Q: The target is a flavodoxin-like domain-containing protein from a Bacillota bacterium.

Target sequence: MRALILYSSTGKLDELVKGLESGLRSVGYDVQLMEAAAALSTPAVSAGRYDLICVGSPAEGLFGGSIAADVNAAIKHFSRLQGRPCAAFVKARLIGSSRSLRTLMEAMESQGAWVQDFAAVGTPADAYRLGRRLQSVQQL

Starting binder: NFMSEEEALEWILANMSDEELFEFVKIVAKHLKEDEGEDEPPTEDEIEEYYAAFLKERQKVLDKLAQ

Here is the predicted structure of the unmutated complex.
Amino acid sequence: MRALILYSSTGKLDELVKGLESGLRSVGYDVQLMEAAAALSTPAVSAGRYDLICVGSPAEGLFGGSIAADVNAAIKHFSRLQGRPCAAFVKARLIGSSRSLRTLMEAMESQGAWVQDFAAVGTPADAYRLGRRLQSVQQL
Amino acid sequence: NFMSEEEALEWILANMSDEELFEFVKIVAKHLKEDEGEDEPPTEDEIEEYYAAFLKERQKVLDKLAQ
Repeated sequence: MRALILYSSTGKLDELVKGLESGLRSVGYDVQLMEAAAALSTPAVSAGRYDLICVGSPAEGLFGGSIAADVNAAIKHFSRLQGRPCAAFVKARLIGSSRSLRTLMEAMESQGAWVQDFAAVGTPADAYRLGRRLQSVQQL
Repeated sequence: NFMSEEEALEWILANMSDEELFEFVKIVAKHLKEDEGEDEPPTEDEIEEYYAAFLKERQKVLDKLAQ
């Protein structure tokens, strides 16, 4: 099983991404990490080589409801997202996480992604639990 | 209880006094500074700008509830 973690180059996501990677590896995924900036600077990126794609963003906007521009653009840049099993996560904050998570899921679904799970994650432990939970995505 | 984050924000906007809301805005401004990695606390001007934005959002919530 191969998993990609595609995440915003902004918003201080590195520790959460490490937690998610650890959770995914613990349930048998081979994990690749890709910052949104790296995806955007690569001429051809395809979702087709992954069994699961996790997409992460900070919540943006005073009340939330926005996602980072780099990850929003990276979602549109990827080919072969149609029907691909995906998960969405945002870095939890005091207000607006749920609104931004909905926006992230909508951006992914606009490209045809099959968003199977989602979370607002505040700690690496939260991200680890999400990663372990994503084993069930492959039981279909 | 079982209030969603969005329901909780709507309740805050619709039910807190002006003074209570201003105190909540100070907490929000502090967390936003911390999320951005800034060491300095929010300025009075930043807090007042955010408070004005919260009052505007309150009016949207009140208008929605009046429908």

A: Every structure and binding outcome here is computed; none comes from a measurement.

Q: In the binder's third helix, Glu57 rests against target Phe63. Is the Glu57 to Lys mutant worth synthesizing if I want tighter binding?

A: No, it is predicted to bind far worse. No reliable bound arrangement emerges. The reversed charge may be unwelcome near the target's arginines, though that is an inference.

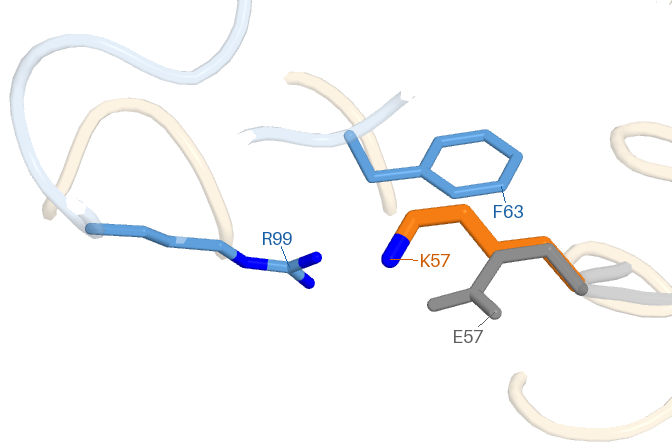
Glu57 to Lys is overlaid on the parent's pose near target Phe63 and Arg99, with the old side chain gray, the new one orange and target residues blue. Each close-up shows one of several predicted models, with close polar atoms joined by dashes; only those that persist from model to model count as bonds in the text.

Q: In the binder's second helix, His31 contacts target Leu94, Asp35 grazes target Lys12 and Arg93, and Glu36 grazes that same lysine. I'm deciding whether to order the mutant with His31 to Asp, Asp35 to Asn and Glu36 to Gly. Does it bind the target better or worse than the starting binder?

A: Better; predicted binding improves, and this becomes the parent sequence. Asp31 forms a salt bridge with target Arg93 and a hydrogen bond to the Leu94 backbone. Asn35 bonds to the target backbone at Ala59, Lys91 and Ala92, while Gly36 just brushes Gly11. Binder Phe24 and Leu32 also gain contacts with target Leu94 and Leu62, respectively. The new polar bonds plausibly help, but no single substitution can take the credit.

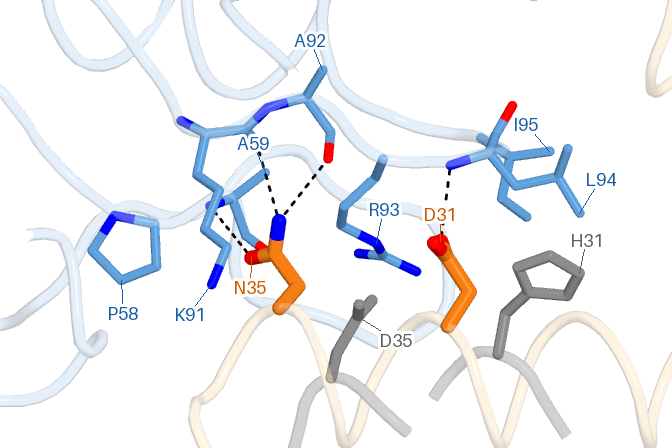
Asp35 to Asn and His31 to Asp appear with target Ala59, Lys91, Ala92, Arg93 and Leu94.

Q: Binder Phe24, also in the second helix, now lies against target Leu94. What's the likely effect of Phe24 to Tyr?

A: A predicted gain in binding, so Tyr24 joins the parent sequence. The ring still meets Leu94, and the backbone of binder Asn35 gains a hydrogen bond to target Lys91. Other contacts disappear, including binder Asp31's salt bridge, so the contacts do not clearly explain the gain.

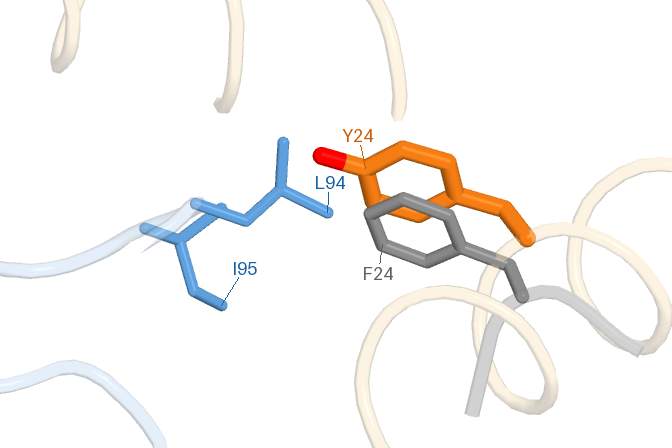
Phe24 to Tyr is shown beside target Leu94 and Ile95.

Q: Binder Glu6, in the first helix, touches target Arg99 and pairs with Arg102; Ile27 skims target Leu94; Glu57 meets target Phe63. Is binding up, down or flat after Glu6 to Asp, Ile27 to Tyr and Glu57 to Gln?

A: Down, in the prediction. Asp6 pairs with both arginines, Tyr27 lies against Leu94, and Gln57 keeps Phe63. However, binder Leu32 loses target Arg93, and Asn35 loses its backbone bond to target Lys91. Those losses may matter, but the substitutions' effects cannot be separated here.

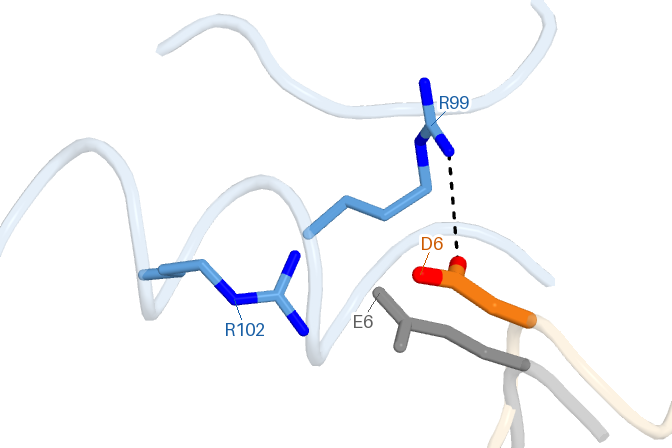
Glu6 to Asp is shown with target Arg99 and Arg102.

Q: Binder Glu5 hydrogen-bonds to the target backbone from Gly96 to Ser98, loop residue Gly37 brushes target Lys12, and Phe54 nestles against target Leu62, Phe63 and Ile95. Would Glu5 to Asp, Gly37 to Leu and Phe54 to His be a step backward?

A: Yes, predicted binding worsens sharply, with no dependable placement of the binder. Aspartate may be too short for those bonds, and histidine too polar for that hydrophobic patch, but neither is tested alone.

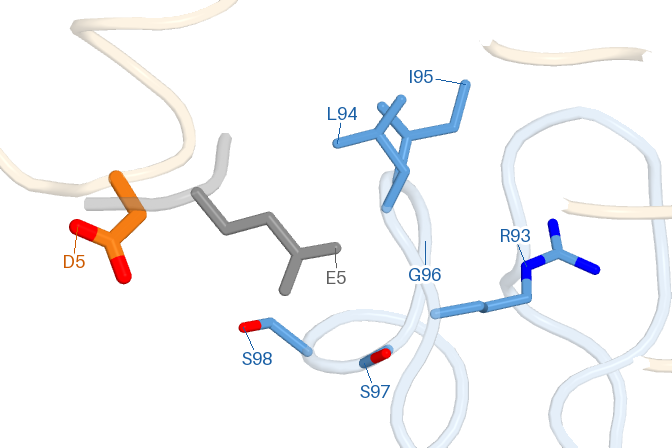
Glu5 to Asp is superimposed on the parent's pose beside target Arg93 through Ser98.

Q: Tyr50, in the binder's third helix, leans on target Leu62. Is Tyr50 to Leu worth making for tighter binding?

A: No, it is expected to bind worse. Leu50 still reaches Leu62, but binder Phe54 no longer does. The larger aromatic ring may help organize this cluster.

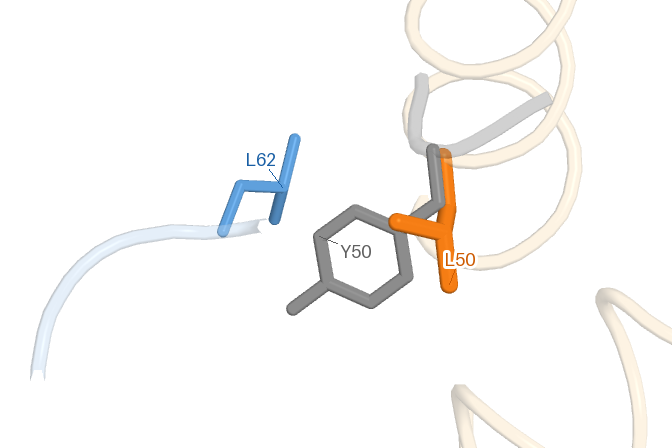
Tyr50 to Leu is shown next to target Leu62.

Q: Besides its backbone bonds, binder Glu5 touches target Ile95 and bonds to the Ser98 side chain. Does Glu5 to Leu bind better or worse than the parent sequence?

A: Much worse; modelled binding drops steeply. Leu5 only grazes target Gly96 and Ser97, and binder Tyr24 loses target Leu94. Leucine's side chain cannot form hydrogen bonds, which probably removes an anchor.

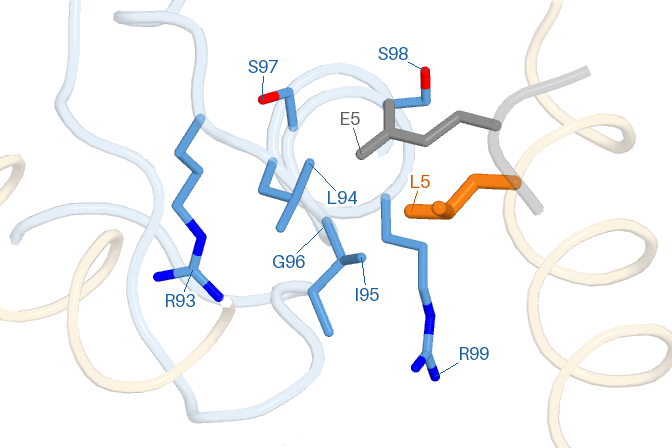
Glu5 to Leu appears alongside target Arg93 through Arg99.

Q: Staying with binder Glu5 and its bonds to target Gly96, Ser97 and Ser98, what's the likely effect of Glu5 to Gln?

A: A gain in predicted binding, and Gln5 enters the parent sequence. It keeps those backbone bonds and adds others to the backbone of target Arg93 and Leu94. Binder Ala53 also picks up target Phe63. An amide both donates and accepts hydrogen bonds, whereas a carboxylate only accepts, which likely explains the better match to this loop.

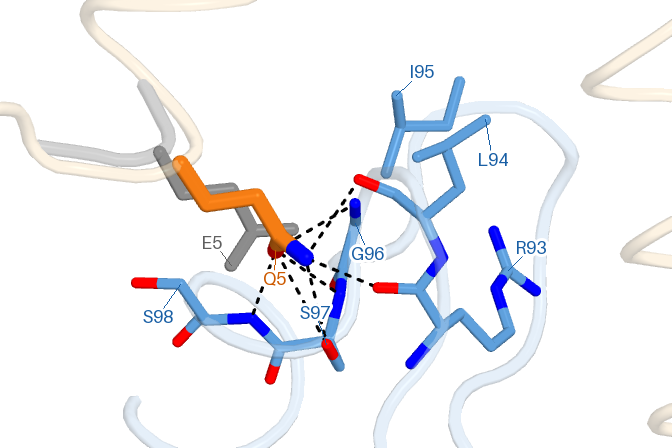
Glu5 to Gln is shown with target Arg93 through Ser98.

Q: Leu32, in the binder's second helix, sits against target Arg93. Up, down or flat after Leu32 to Lys?

A: Down, as computed. Lys32 keeps Arg93 and adds target Gly61 and Leu62. Despite further gains elsewhere, binder Tyr24 and Ala53 lose their packing, and Asn35 its backbone bond. A positive charge beside arginine may unsettle the fit.

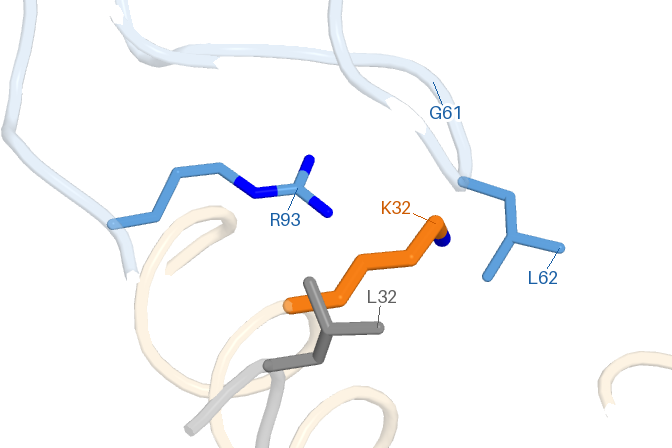
Leu32 to Lys appears among target Gly61, Leu62 and Arg93.

Q: Binder Gln5 bonds along the target's Arg93 to Ser98 stretch, Leu9 skims target Phe63 and Ile95, and Asn35 meets target Lys91 and Arg93. Would Gln5 to Phe, Leu9 to Trp and Asn35 to Asp set the binder back?

A: Yes, a long way, according to the prediction, which finds no convincing complex. Losing the glutamine's hydrogen bonds is a plausible cause, although added bulk or charge could contribute.

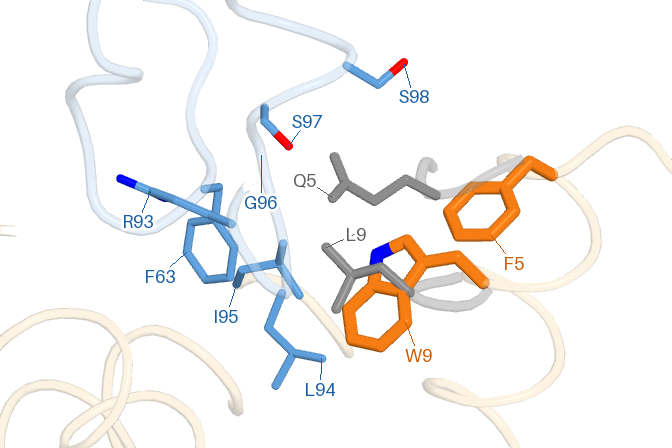
Gln5 to Phe and Leu9 to Trp are overlaid on the parent's pose near target Phe63 and Arg93 through Ser98.

Q: Binder Glu6 forms salt bridges with target Arg99 and Arg102. Is Glu6 to Asp alone worth synthesizing?

A: Probably not; predicted binding looks about the same, and the parent sequence keeps Glu6. Asp6 retains both bridges, suggesting that either acid has enough reach. This points to Tyr27, Gln57 or the combination as the trouble in the earlier mutant containing Asp6.

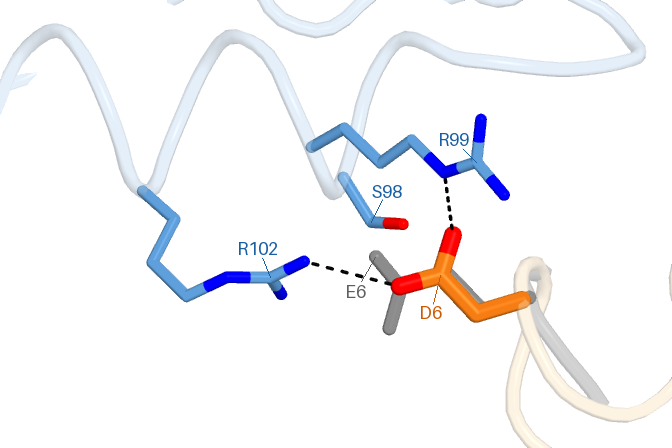
Glu6 to Asp is shown beside target Ser98, Arg99 and Arg102.

Q: Binder Gln5 holds the target loop, Glu6 pairs with those arginines, and Leu9 lightly touches target Phe63 and Ile95. Does the mutant with Gln5 to Glu, Glu6 to Asp and Leu9 to Phe bind better or worse than the parent sequence?

A: Far worse, by prediction. Phe9 settles against Phe63 and Ile95, and Asp6 keeps the bridges, but Glu5 holds only target Ser98. The lost loop bonds may outweigh the added packing. Glu5 bonds more widely in earlier parents, so the accompanying substitutions probably matter too.

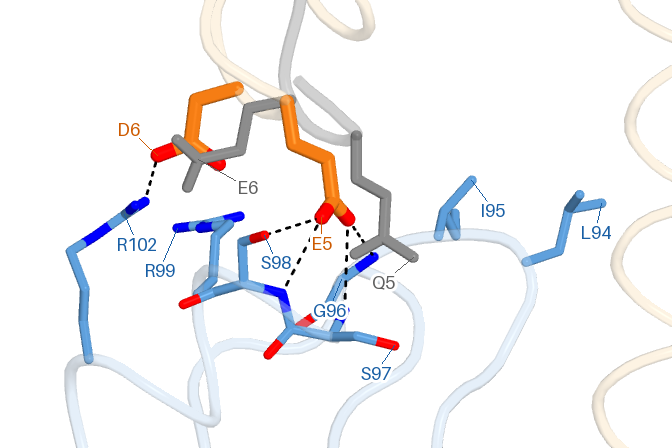
Gln5 to Glu and Glu6 to Asp appear with target Leu94 through Arg99 and Arg102.

Q: Binder Glu6 pairs with target Arg99 and Arg102, Leu32 touches target Arg93, and Glu57 touches target Phe63. What should I expect from Glu6 to Gln, Leu32 to Glu and Glu57 to Met?

A: A large predicted loss in binding, with no trustworthy pose to inspect. Neutralizing position 6 would remove its salt bridges, but the other substitutions may share the blame.

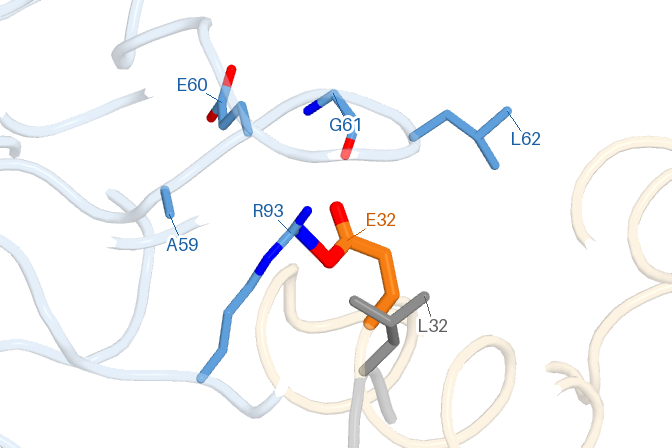
Leu32 to Glu is shown with target Ala59 through Leu62 and Arg93.

Q: Binder Lys64, in the third helix, has no lasting target contact, while Gln5 bonds to the loop and Glu6 to the arginines. Up, down or flat after Gln5 to Glu, Glu6 to Asp and Lys64 to Arg?

A: Sharply down, in the model. Arg64 makes no stable contact and Asp6 keeps both bridges, but Glu5 again holds only target Ser98, and binder Ala53 loses target Phe63. Both mutants that restore Glu5 alongside Asp6 lose most loop bonds, which casts suspicion on that pair.

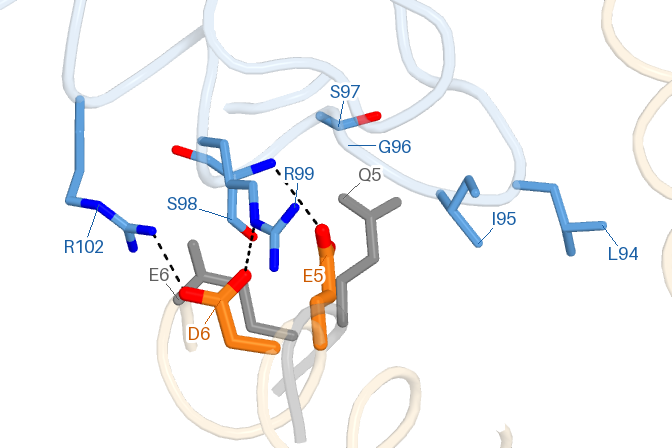
Gln5 to Glu and Glu6 to Asp are drawn beside target Leu94 through Arg99 and Arg102.

Q: Val28, in the binder's second helix, contacts target Ile95. Would Val28 to His be a step backward?

A: Yes, predicted binding worsens greatly, and the binder's position becomes uncertain. A larger, polar ring probably fits poorly where valine meets a hydrophobic side chain.

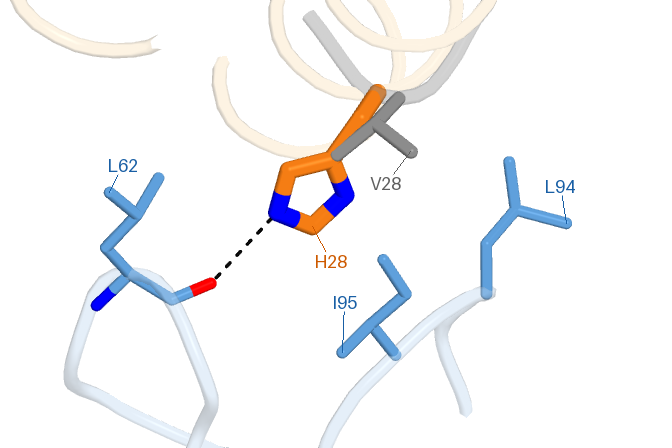
Val28 to His appears near target Leu62, Leu94 and Ile95.

Q: Binder Tyr50 still rests on target Leu62. With Gln5 now in the parent sequence, is Tyr50 to Leu worth making?

A: No, it is again predicted to bind worse. Leu50 keeps Leu62, but binder Phe54 loses it, and Ala53 loses target Phe63. The repeat suggests that tyrosine supports its neighbors' packing.

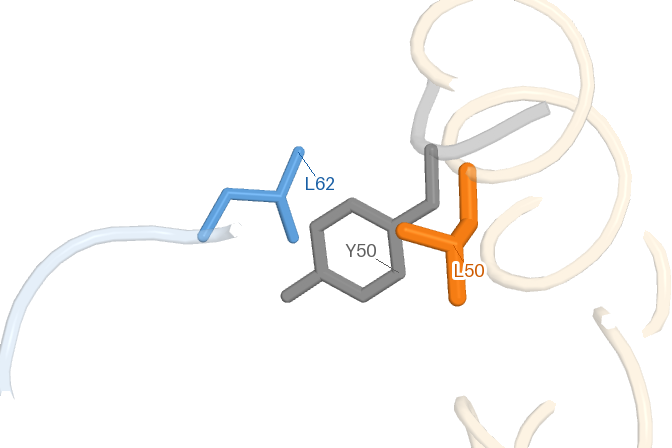
Tyr50 to Leu is drawn with target Leu62.

Q: Binder Asp31 touches target Leu94 and hydrogen-bonds to its backbone. Does Asp31 to Leu bind better or worse?

A: Worse; computed binding falls a long way, leaving no credible pose. Leucine cannot make that bond. The starting binder docks with histidine here, so the preference may be for a polar side chain more generally.

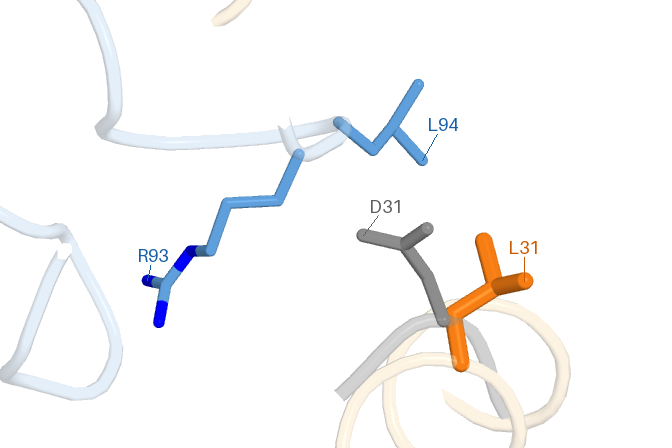
Asp31 to Leu is shown beside target Arg93 and Leu94.

Q: Binder Phe54 lies against target Leu62, Phe63 and Ile95. What's the likely effect of Phe54 to Glu?

A: A large loss in predicted binding, with no well-defined complex. Replacing an aromatic ring with a charge probably sacrifices hydrophobic packing and makes the patch costly to bury.

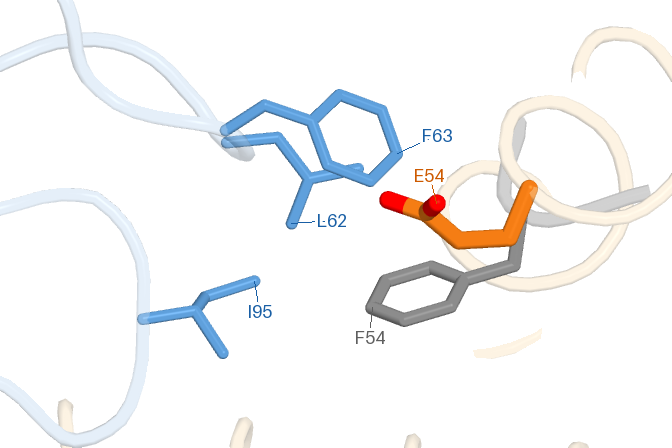
Phe54 to Glu is overlaid on the parent's pose among target Leu62, Phe63 and Ile95.

Q: Which design comes out best overall?

A: The one carrying Glu5 to Gln, Phe24 to Tyr, His31 to Asp, Asp35 to Asn and Glu36 to Gly. It is predicted to bind far better than the start, with a confidently modelled interface.

Final binder: NFMSQEEALEWILANMSDEELFEYVKIVAKDLKENGGEDEPPTEDEIEEYYAAFLKERQKVLDKLAQ

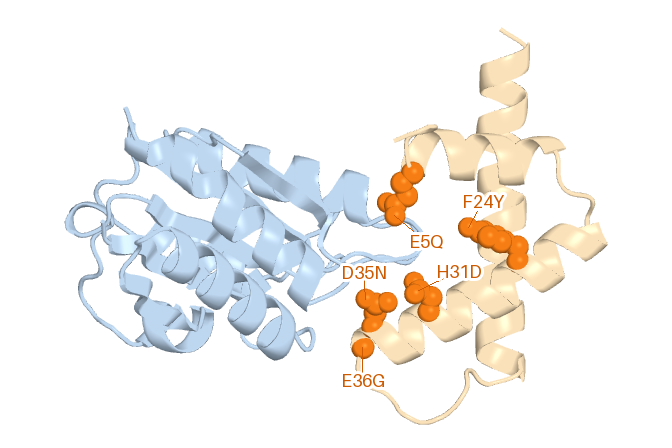
The whole final complex shows the target in pale blue and the binder in pale orange, with side chains that differ from the start as orange spheres.

Q: What does this target want from a binder?

A: The predictions favor polar groups that bond to the target backbone from Lys91 to Ser98: glutamine at binder position 5, aspartate at 31 and, less certainly, asparagine at 35. Either acid at position 6 can pair with target Arg99 and Arg102.

They also favor covering the target's hydrophobic loop residues, with binder Tyr24 on Leu94, compact Val28 on Ile95, Tyr50 on Leu62, and Phe54 across Leu62, Phe63 and Ile95. Binder Leu32 and Glu57 add packing against target Arg93 and Phe63, respectively.

They argue against leucine at binder positions 5, 31 or 50, histidine at 28, lysine at 32 or 57, and glutamate at 54. Extra packing does not appear to make up for lost hydrogen bonds to the target's loop.